Side-chain substitutions in a minibinder against a lipopolysaccharide biosynthesis protein

The surface that the binder covers is assembled from helices, strands and loops, with aromatic and aliphatic side chains lying among charged ones. It belongs to a lipopolysaccharide biosynthesis protein, a SAM-dependent methyltransferase.

Target sequence: MAETFEPFIARERIVGPHKFDIHIEDELGRQWYNYPNQWQSERQWWVDTIKPGATVLEVGAHQGLTTVLLALCTGPTGVVHAWEASPSNASIIARNAKLNNLFNVVVHPYAAGDKKGFLPVQDSLGSFMVLASDQDPRMSTKVEVVTLDDDYDHAKKVDFLKIDVDGADLEVILGAQKILADRPFINLELHNFLFQDATTTTKKIVDIFEALEYRFQVDGYDDKGIVDAGMSLDVAWLTSFRFAQIFCTPV

Starting minibinder, 66 residues: GILRNLYRQFLKMSEEELEKFLKYFTPIQREDLRFIYHYFRDPDSLSNEEADAKHREAVRIFLSTL

Computed backbone of the complex, before any changes:
Amino acid sequence: MAETFEPFIARERIVGPHKFDIHIEDELGRQWYNYPNQWQSERQWWVDTIKPGATVLEVGAHQGLTTVLLALCTGPTGVVHAWEASPSNASIIARNAKLNNLFNVVVHPYAAGDKKGFLPVQDSLGSFMVLASDQDPRMSTKVEVVTLDDDYDHAKKVDFLKIDVDGADLEVILGAQKILADRPFINLELHNFLFQDATTTTKKIVDIFEALEYRFQVDGYDDKGIVDAGMSLDVAWLTSFRFAQIFCTPV
Amino acid sequence: GILRNLYRQFLKMSEEELEKFLKYFTPIQREDLRFIYHYFRDPDSLSNEEADAKHREAVRIFLSTL
């Protein structure tokens, strides 16, 4: 029997010039977010890159720590659209925005993919969104899957696209062709570890990005953290890491 | 993301710290998380066949917990 977690508020988290409070709702949140200094290299890149007034799309927002930071970067005249398929996480994102007096966050409680549909999920305790296959006899609910192109209303040009989804990286990109035509800055966390065929999947992503005339920066991650960095999307090199952060600057 | 953060945390946790972390999970989830913990910390001790089997099992666990 799992023990009950006692939620609390962690105050004055810091990234660069930004301070914010965050709800800590479960043990995963406590492990990941209960530190005053919330700096990571990609978070600093967001701070440096996102201008006041920007329109930001965030895919894979989890409980919204990064959503709050992105919304602080855009300021009140900008907007952050956050996709998070877990209903409990999506609710926490909204509460974190309210906690920080942010009125420029729009939460989309759907999975993002390459086609409209439904995915079976198993309800679980904790902050992970559980996606069970449709063959799993324990399936108890479904989450709606949308494409970003269909679900975003395109009222404003997209300035910044952040993708951090656990294995659906290519599918999100395939569903975002109209958004990519806006030529946003892009940050993708590439999850090589979760791809069934990492070389093929990564090559498809690389082909898409290289066709769009971007300048790239990459941080490669392995067991010891960042283990290499570069400025090219060489598929063999990218797939040598368990995770990679890819930063795309439109040229 | 979440999986990168889990990976980093599991590399830092002792087994004692892991058991305290696992109190907040169901028994089935605990078995899966213990498997992932050991897989993250010692992947290089396995033969190619063992590593491939462990990778397939880790992917299955990630998909069922995601």

All structures and binding outcomes here are computational estimates, and none has been measured. Each step is compared with the reference, the best design so far. Substitutions are always in the binder.

Step 1. With methionine in place of Leu3, histidine in place of Arg4 and leucine in place of Phe25, the design ranks lower. Neither it nor the starting design can be placed reliably on the target, so contacts offer no explanation. The start remains the reference.

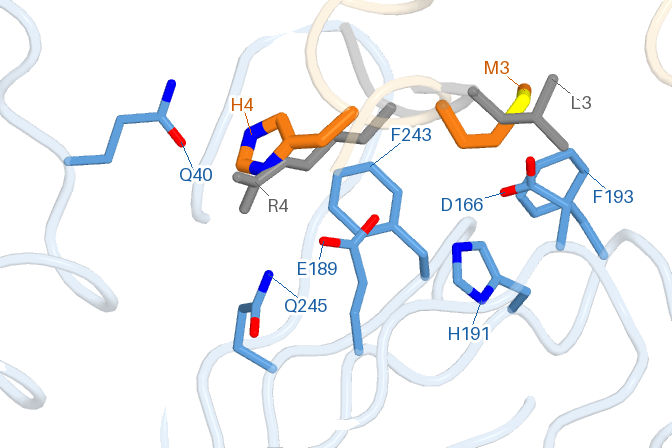
Histidine replaces Arg4 and methionine replaces Leu3 near target Asp166, Glu189 and Phe193, with old side chains gray, new ones orange and target residues blue. Here and below, any dashes link polar atoms that lie close in one sampled model; the text follows the consensus of the predictions, so the two can differ.

Step 2. Tyrosine in place of Leu46 and lysine in place of Leu63 raise predicted affinity. A credible pose emerges, in which Lys63 lies against target Leu131, plausibly through its methylene groups, while Tyr46 has no consistent partner. Their contributions cannot be separated, and both are carried forward.

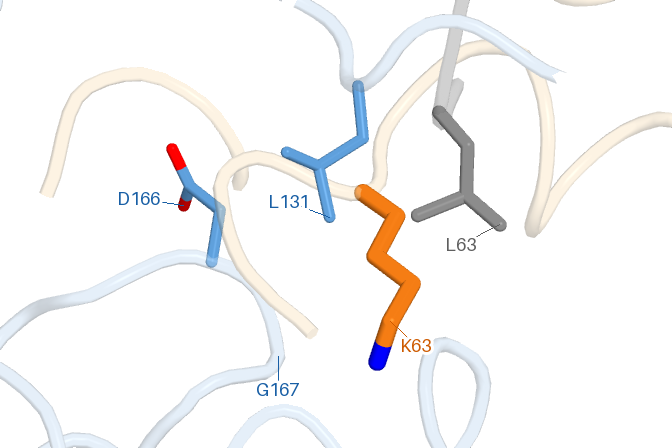
Lysine replaces Leu63 near target Leu131 and Asp166.

Step 3. Predicted binding is far weaker with threonine in place of Leu6 and alanine in place of Leu11. In the reference, these leucines meet target Trp32 and Asp223, respectively. The variant has no reliable pose, perhaps because smaller side chains give the first helix too little nonpolar surface. Both leucines stay.

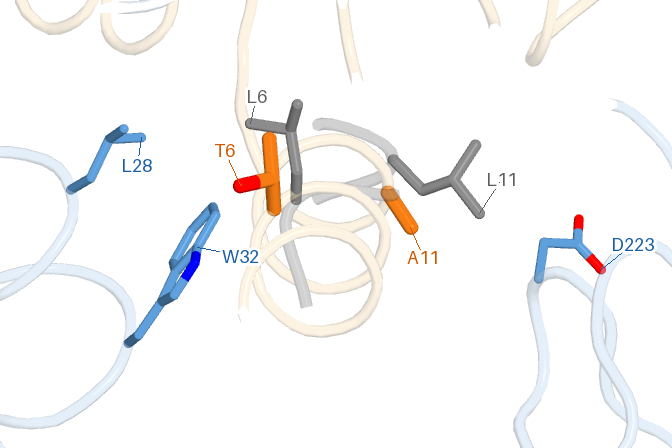
Threonine replaces Leu6 and alanine replaces Leu11, overlaid on the reference pose near target Trp32 and Asp223.

Step 4. Histidine in place of Tyr7, with methionine in place of Gln9, is predicted to be strongly deleterious. Tyr7 sits among target Asp222, Asp223, Arg242 and Phe243 and hydrogen-bonds to the Asp223 backbone, whereas Gln9 only grazes target Gln31. The variant's placement is uncertain, and neither substitution can be blamed alone. The reference stands.

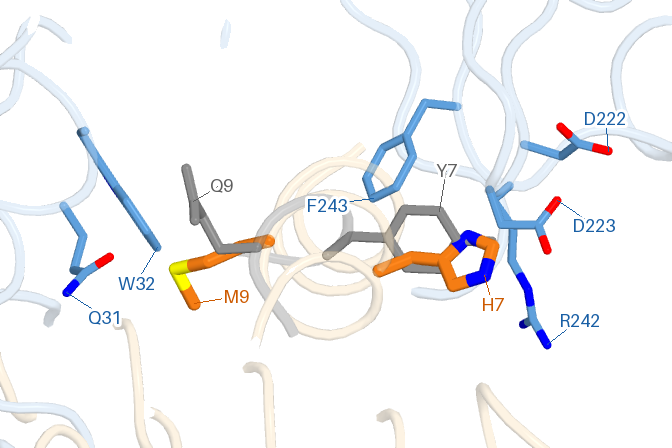
Histidine replaces Tyr7 and methionine replaces Gln9, overlaid on the reference pose near target Gln31, Asp223 and Phe243.

Step 5. Methionine in place of both Leu3 and Gln9 ranks higher. Met3 preserves leucine's contacts with target His191, Phe193, Leu194 and Phe243, and its backbone hydrogen-bonds to target Asp166. Met9 meets target Gln31 more fully than glutamine does. Flexible nonpolar chains may suit these surfaces, although each substitution has already appeared in a losing combination. Both are kept.

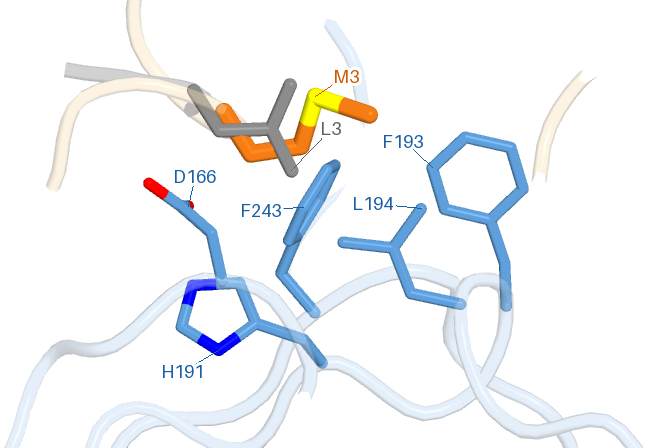
Methionine replaces Leu3 among target Asp166, His191, Phe193 and Phe243.

Step 6. Glutamine in place of Arg30 and methionine in place of His55 are together predicted to be about neutral. Hydrogen bonds to the backbone of target Met1 and Phe193 disappear, while Met55 settles against target Leu194 and Phe195. The new packing may offset the losses. The reference is unchanged.

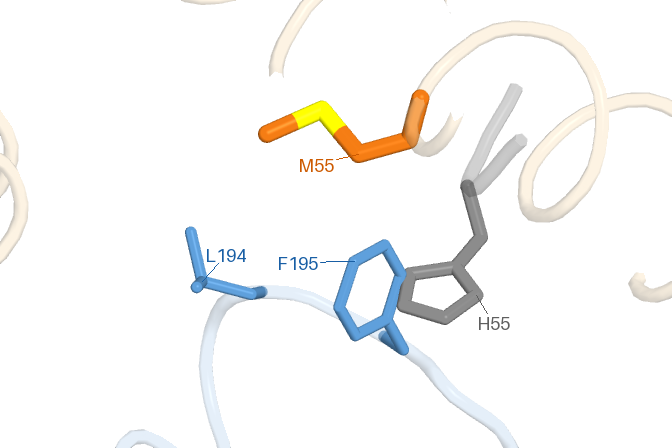
Methionine replaces His55 near target Leu194 and Phe195, with the old binder overlaid on the new pose.

Step 7. Predicted affinity falls sharply with threonine in place of Arg8 and glutamine in place of Lys23. Arg8 merely brushes target Gln40, but Lys23 lies against target Glu3, their backbones hydrogen-bonded. Losing positive charge near that glutamate may matter, though the variant has no dependable pose to show it. Neither substitution is kept.

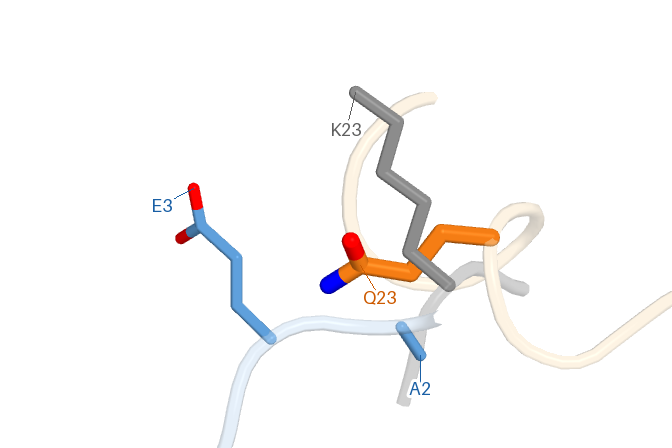
Glutamine replaces Lys23 beside target Ala2 and Glu3.

Step 8. The design ranks lower with glycine in place of Asn5 and leucine in place of both Tyr46 and Lys63. Position 5 largely loses target Trp32, position 46 gives up its slight contact with target Phe193 and Arg242, and position 63 now only skims target Leu131 and Leu194. Thinner packing is a likely cause, and glycine may also loosen the helix. The reference holds.

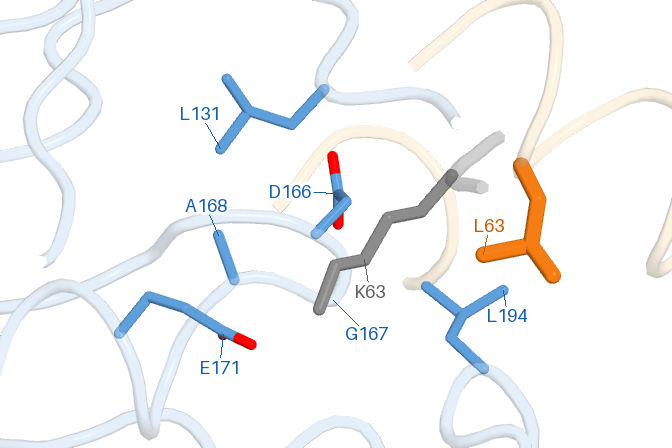
Leucine replaces Lys63 near target Leu131, Asp166 and Leu194.

Step 9. Predicted binding is stronger with lysine in place of Ser47, valine in place of His55 and alanine in place of Ser64. Position 55 trades a hydrogen bond to the backbone of target Phe193 for nonpolar contact with that residue. Lys47 and Ala64 have no steady partners. The pose shifts, bringing binder Tyr39 onto target Arg242 and binder Arg56 onto target Leu194, so the benefit may be partly indirect. All three are carried forward.

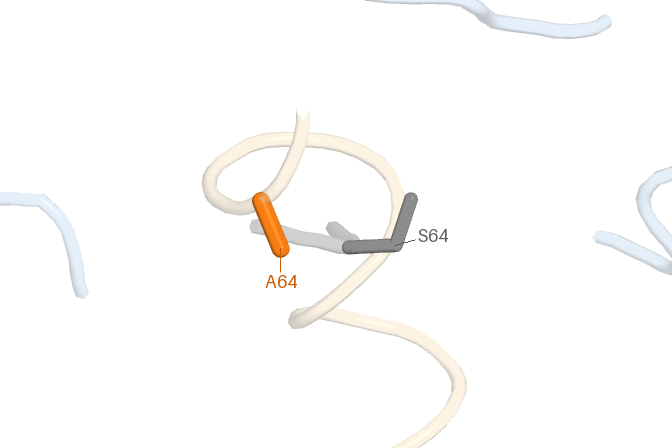
Alanine replaces Ser64, with the old binder overlaid on the new pose and no target residue close enough to draw.

Step 10. With histidine in place of Tyr7 and asparagine in place of Asp44, predicted affinity rises greatly. His7 retains only target Phe243 of tyrosine's partners, and position 44 has no stable contact before or after, so local contacts do not explain the gain. The binder moves, however, and its Ser45 and the backbone of its Asp42 now hydrogen-bond to target Arg242. The smaller ring may permit this seating, though step 4 suggests that any advantage depends on the surrounding sequence. Both substitutions join the reference.

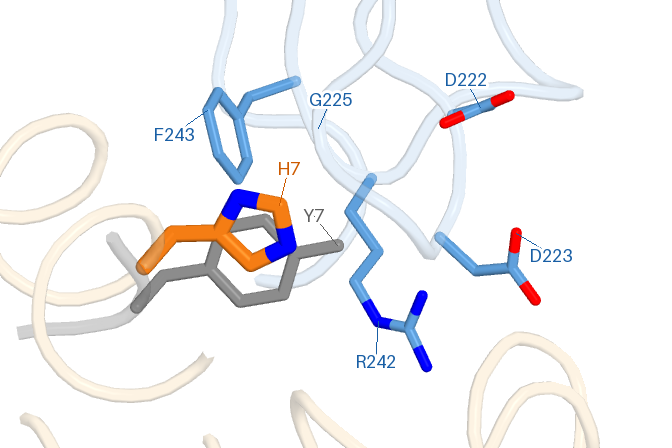
Histidine replaces Tyr7 near target Asp223, Arg242 and Phe243.

Step 11. Tyrosine in place of His7, lysine in place of Tyr46 and serine in place of Ala64 rank far lower. In the reference, Tyr46 now nestles against target Asn192, Phe193 and Thr239 through Arg242, hydrogen-bonding to the Thr239 and Phe241 backbone. Lys46 offers just a hydrogen bond to the backbone of target Ser240. The pose shifts, Tyr7 regains its earlier partners, and position 64 exchanges a backbone bond with target Phe128 for contact with target Leu131. Losing the ring at 46 is a plausible but unisolated cause. The variant is discarded.

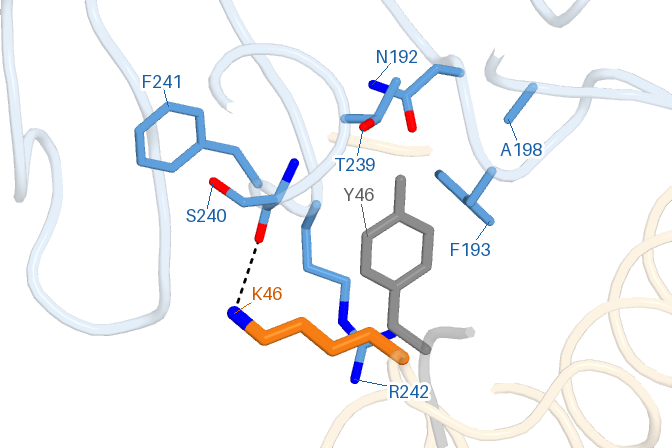
Lysine replaces Tyr46 near target Phe193, Thr239, Ser240 and Arg242.

Step 12. Leucine in place of Phe25, with phenylalanine in place of Arg60, is predicted to be deleterious. Position 25 makes only marginal contact either way. Phe60 rests on target Met129 and Val130 and removes a like-charge approach to target Arg138. However, arginine's hydrogen bond to the Val130 backbone goes, as does the bond between binder Ala64 and target Phe128. These losses may outweigh the packing, and the reference stays.

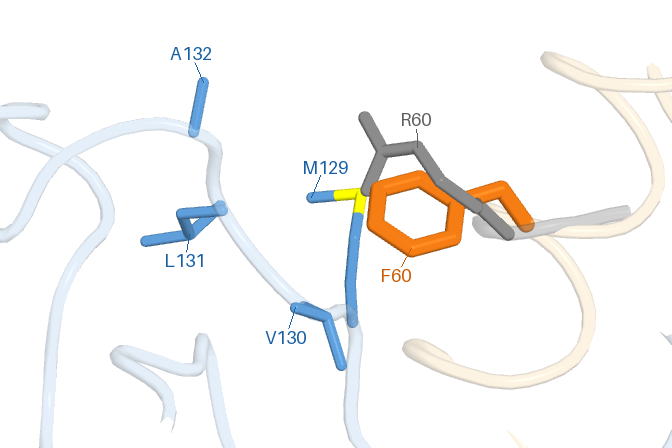
Phenylalanine replaces Arg60 beside target Met129 and Val130.

Step 13. Predicted affinity falls steeply with glutamate in place of Phe40 and tyrosine in place of Arg60. Glu40 forms a salt bridge with target Arg242 but forfeits the ring's packing against that residue and target Phe193. Tyr60 finds no lasting partner. The new charge pair apparently cannot repay the combined losses, and neither substitution is retained.

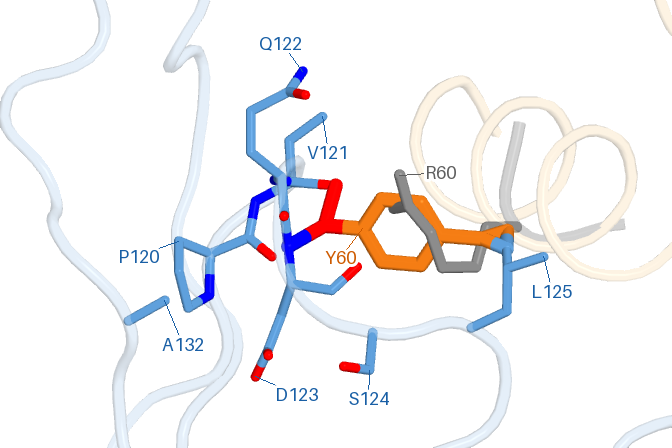
Tyrosine replaces Arg60 near target Pro120 through Leu125 and Ala132.

Step 14. Tyrosine in place of Leu6 and valine in place of Phe21 make predicted binding weaker. Tyr6 keeps target Trp32 and reaches target Leu28 and Leu125, hydrogen-bonding to the latter's backbone, while the smaller Val21 loses Leu28. The pose shifts, and binder Asn5 loses its hydrogen bond to target Gln40. Local gains may thus come at the expense of the wider fit. The reference is retained.

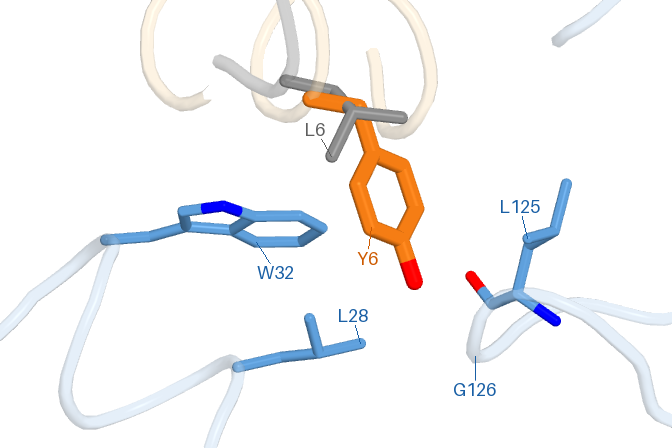
Tyrosine replaces Leu6 near target Leu28, Trp32 and Leu125.

Step 15. With arginine in place of Met3 and histidine in place of Tyr46, the design ranks far lower. Arg3 leaves target Asp166 and His191 and lies among target Phe193, Leu194 and Phe243, probably a poor setting for a charge. His46 keeps only target Arg242 and lacks tyrosine's hydrogen bonds. Either change could be costly, and neither is kept.

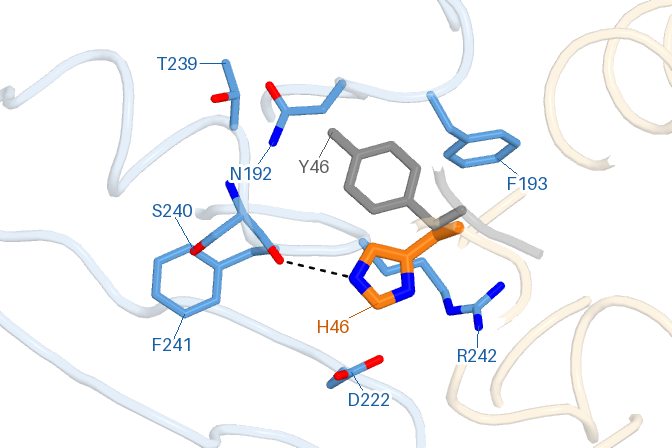
Histidine replaces Tyr46 near target Thr239, Phe241 and Arg242.

The best design overall comes from step 10. It ranks far higher than the start, has a confidently predicted interface, and carries Met3, His7, Met9, Asn44, Tyr46, Lys47, Val55, Lys63 and Ala64.

Final sequence: GIMRNLHRMFLKMSEEELEKFLKYFTPIQREDLRFIYHYFRDPNSYKNEEADAKVREAVRIFKATL

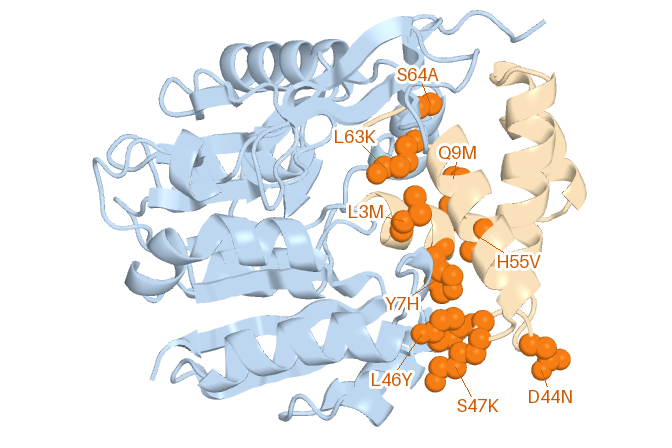
The final complex shows the target in pale blue, the binder in pale orange and side chains that differ from the start as orange spheres.

The predictions favor a binder that surrounds target Phe193 with nonpolar side chains: flexible methionine at position 3, compact valine at 55 and aromatic rings at 39, 40 and 46. Those rings also meet target Arg242, and tyrosine at 46 combines packing with hydrogen bonds to the target backbone. On the target helix bearing Leu28, Gln31 and Trp32, the favored binder residues are Asn5, Leu6, Met9 and Phe21. Histidine at 7, against target Phe243, is favored in the final sequence context. Binder Lys23 and Arg60 supply hydrogen bonds to the backbone of target Glu3 and Val130, and binder Lys63 lies against target Asp166.

The predictions disfavor combinations that shrink binder positions 5, 6, 11 or 21, put charge at 3 or 40, replace Tyr46, or place an aromatic ring at 6 or 60. Because every step changes several residues, these preferences are inferences from combinations, and a new contact is best judged alongside those it displaces.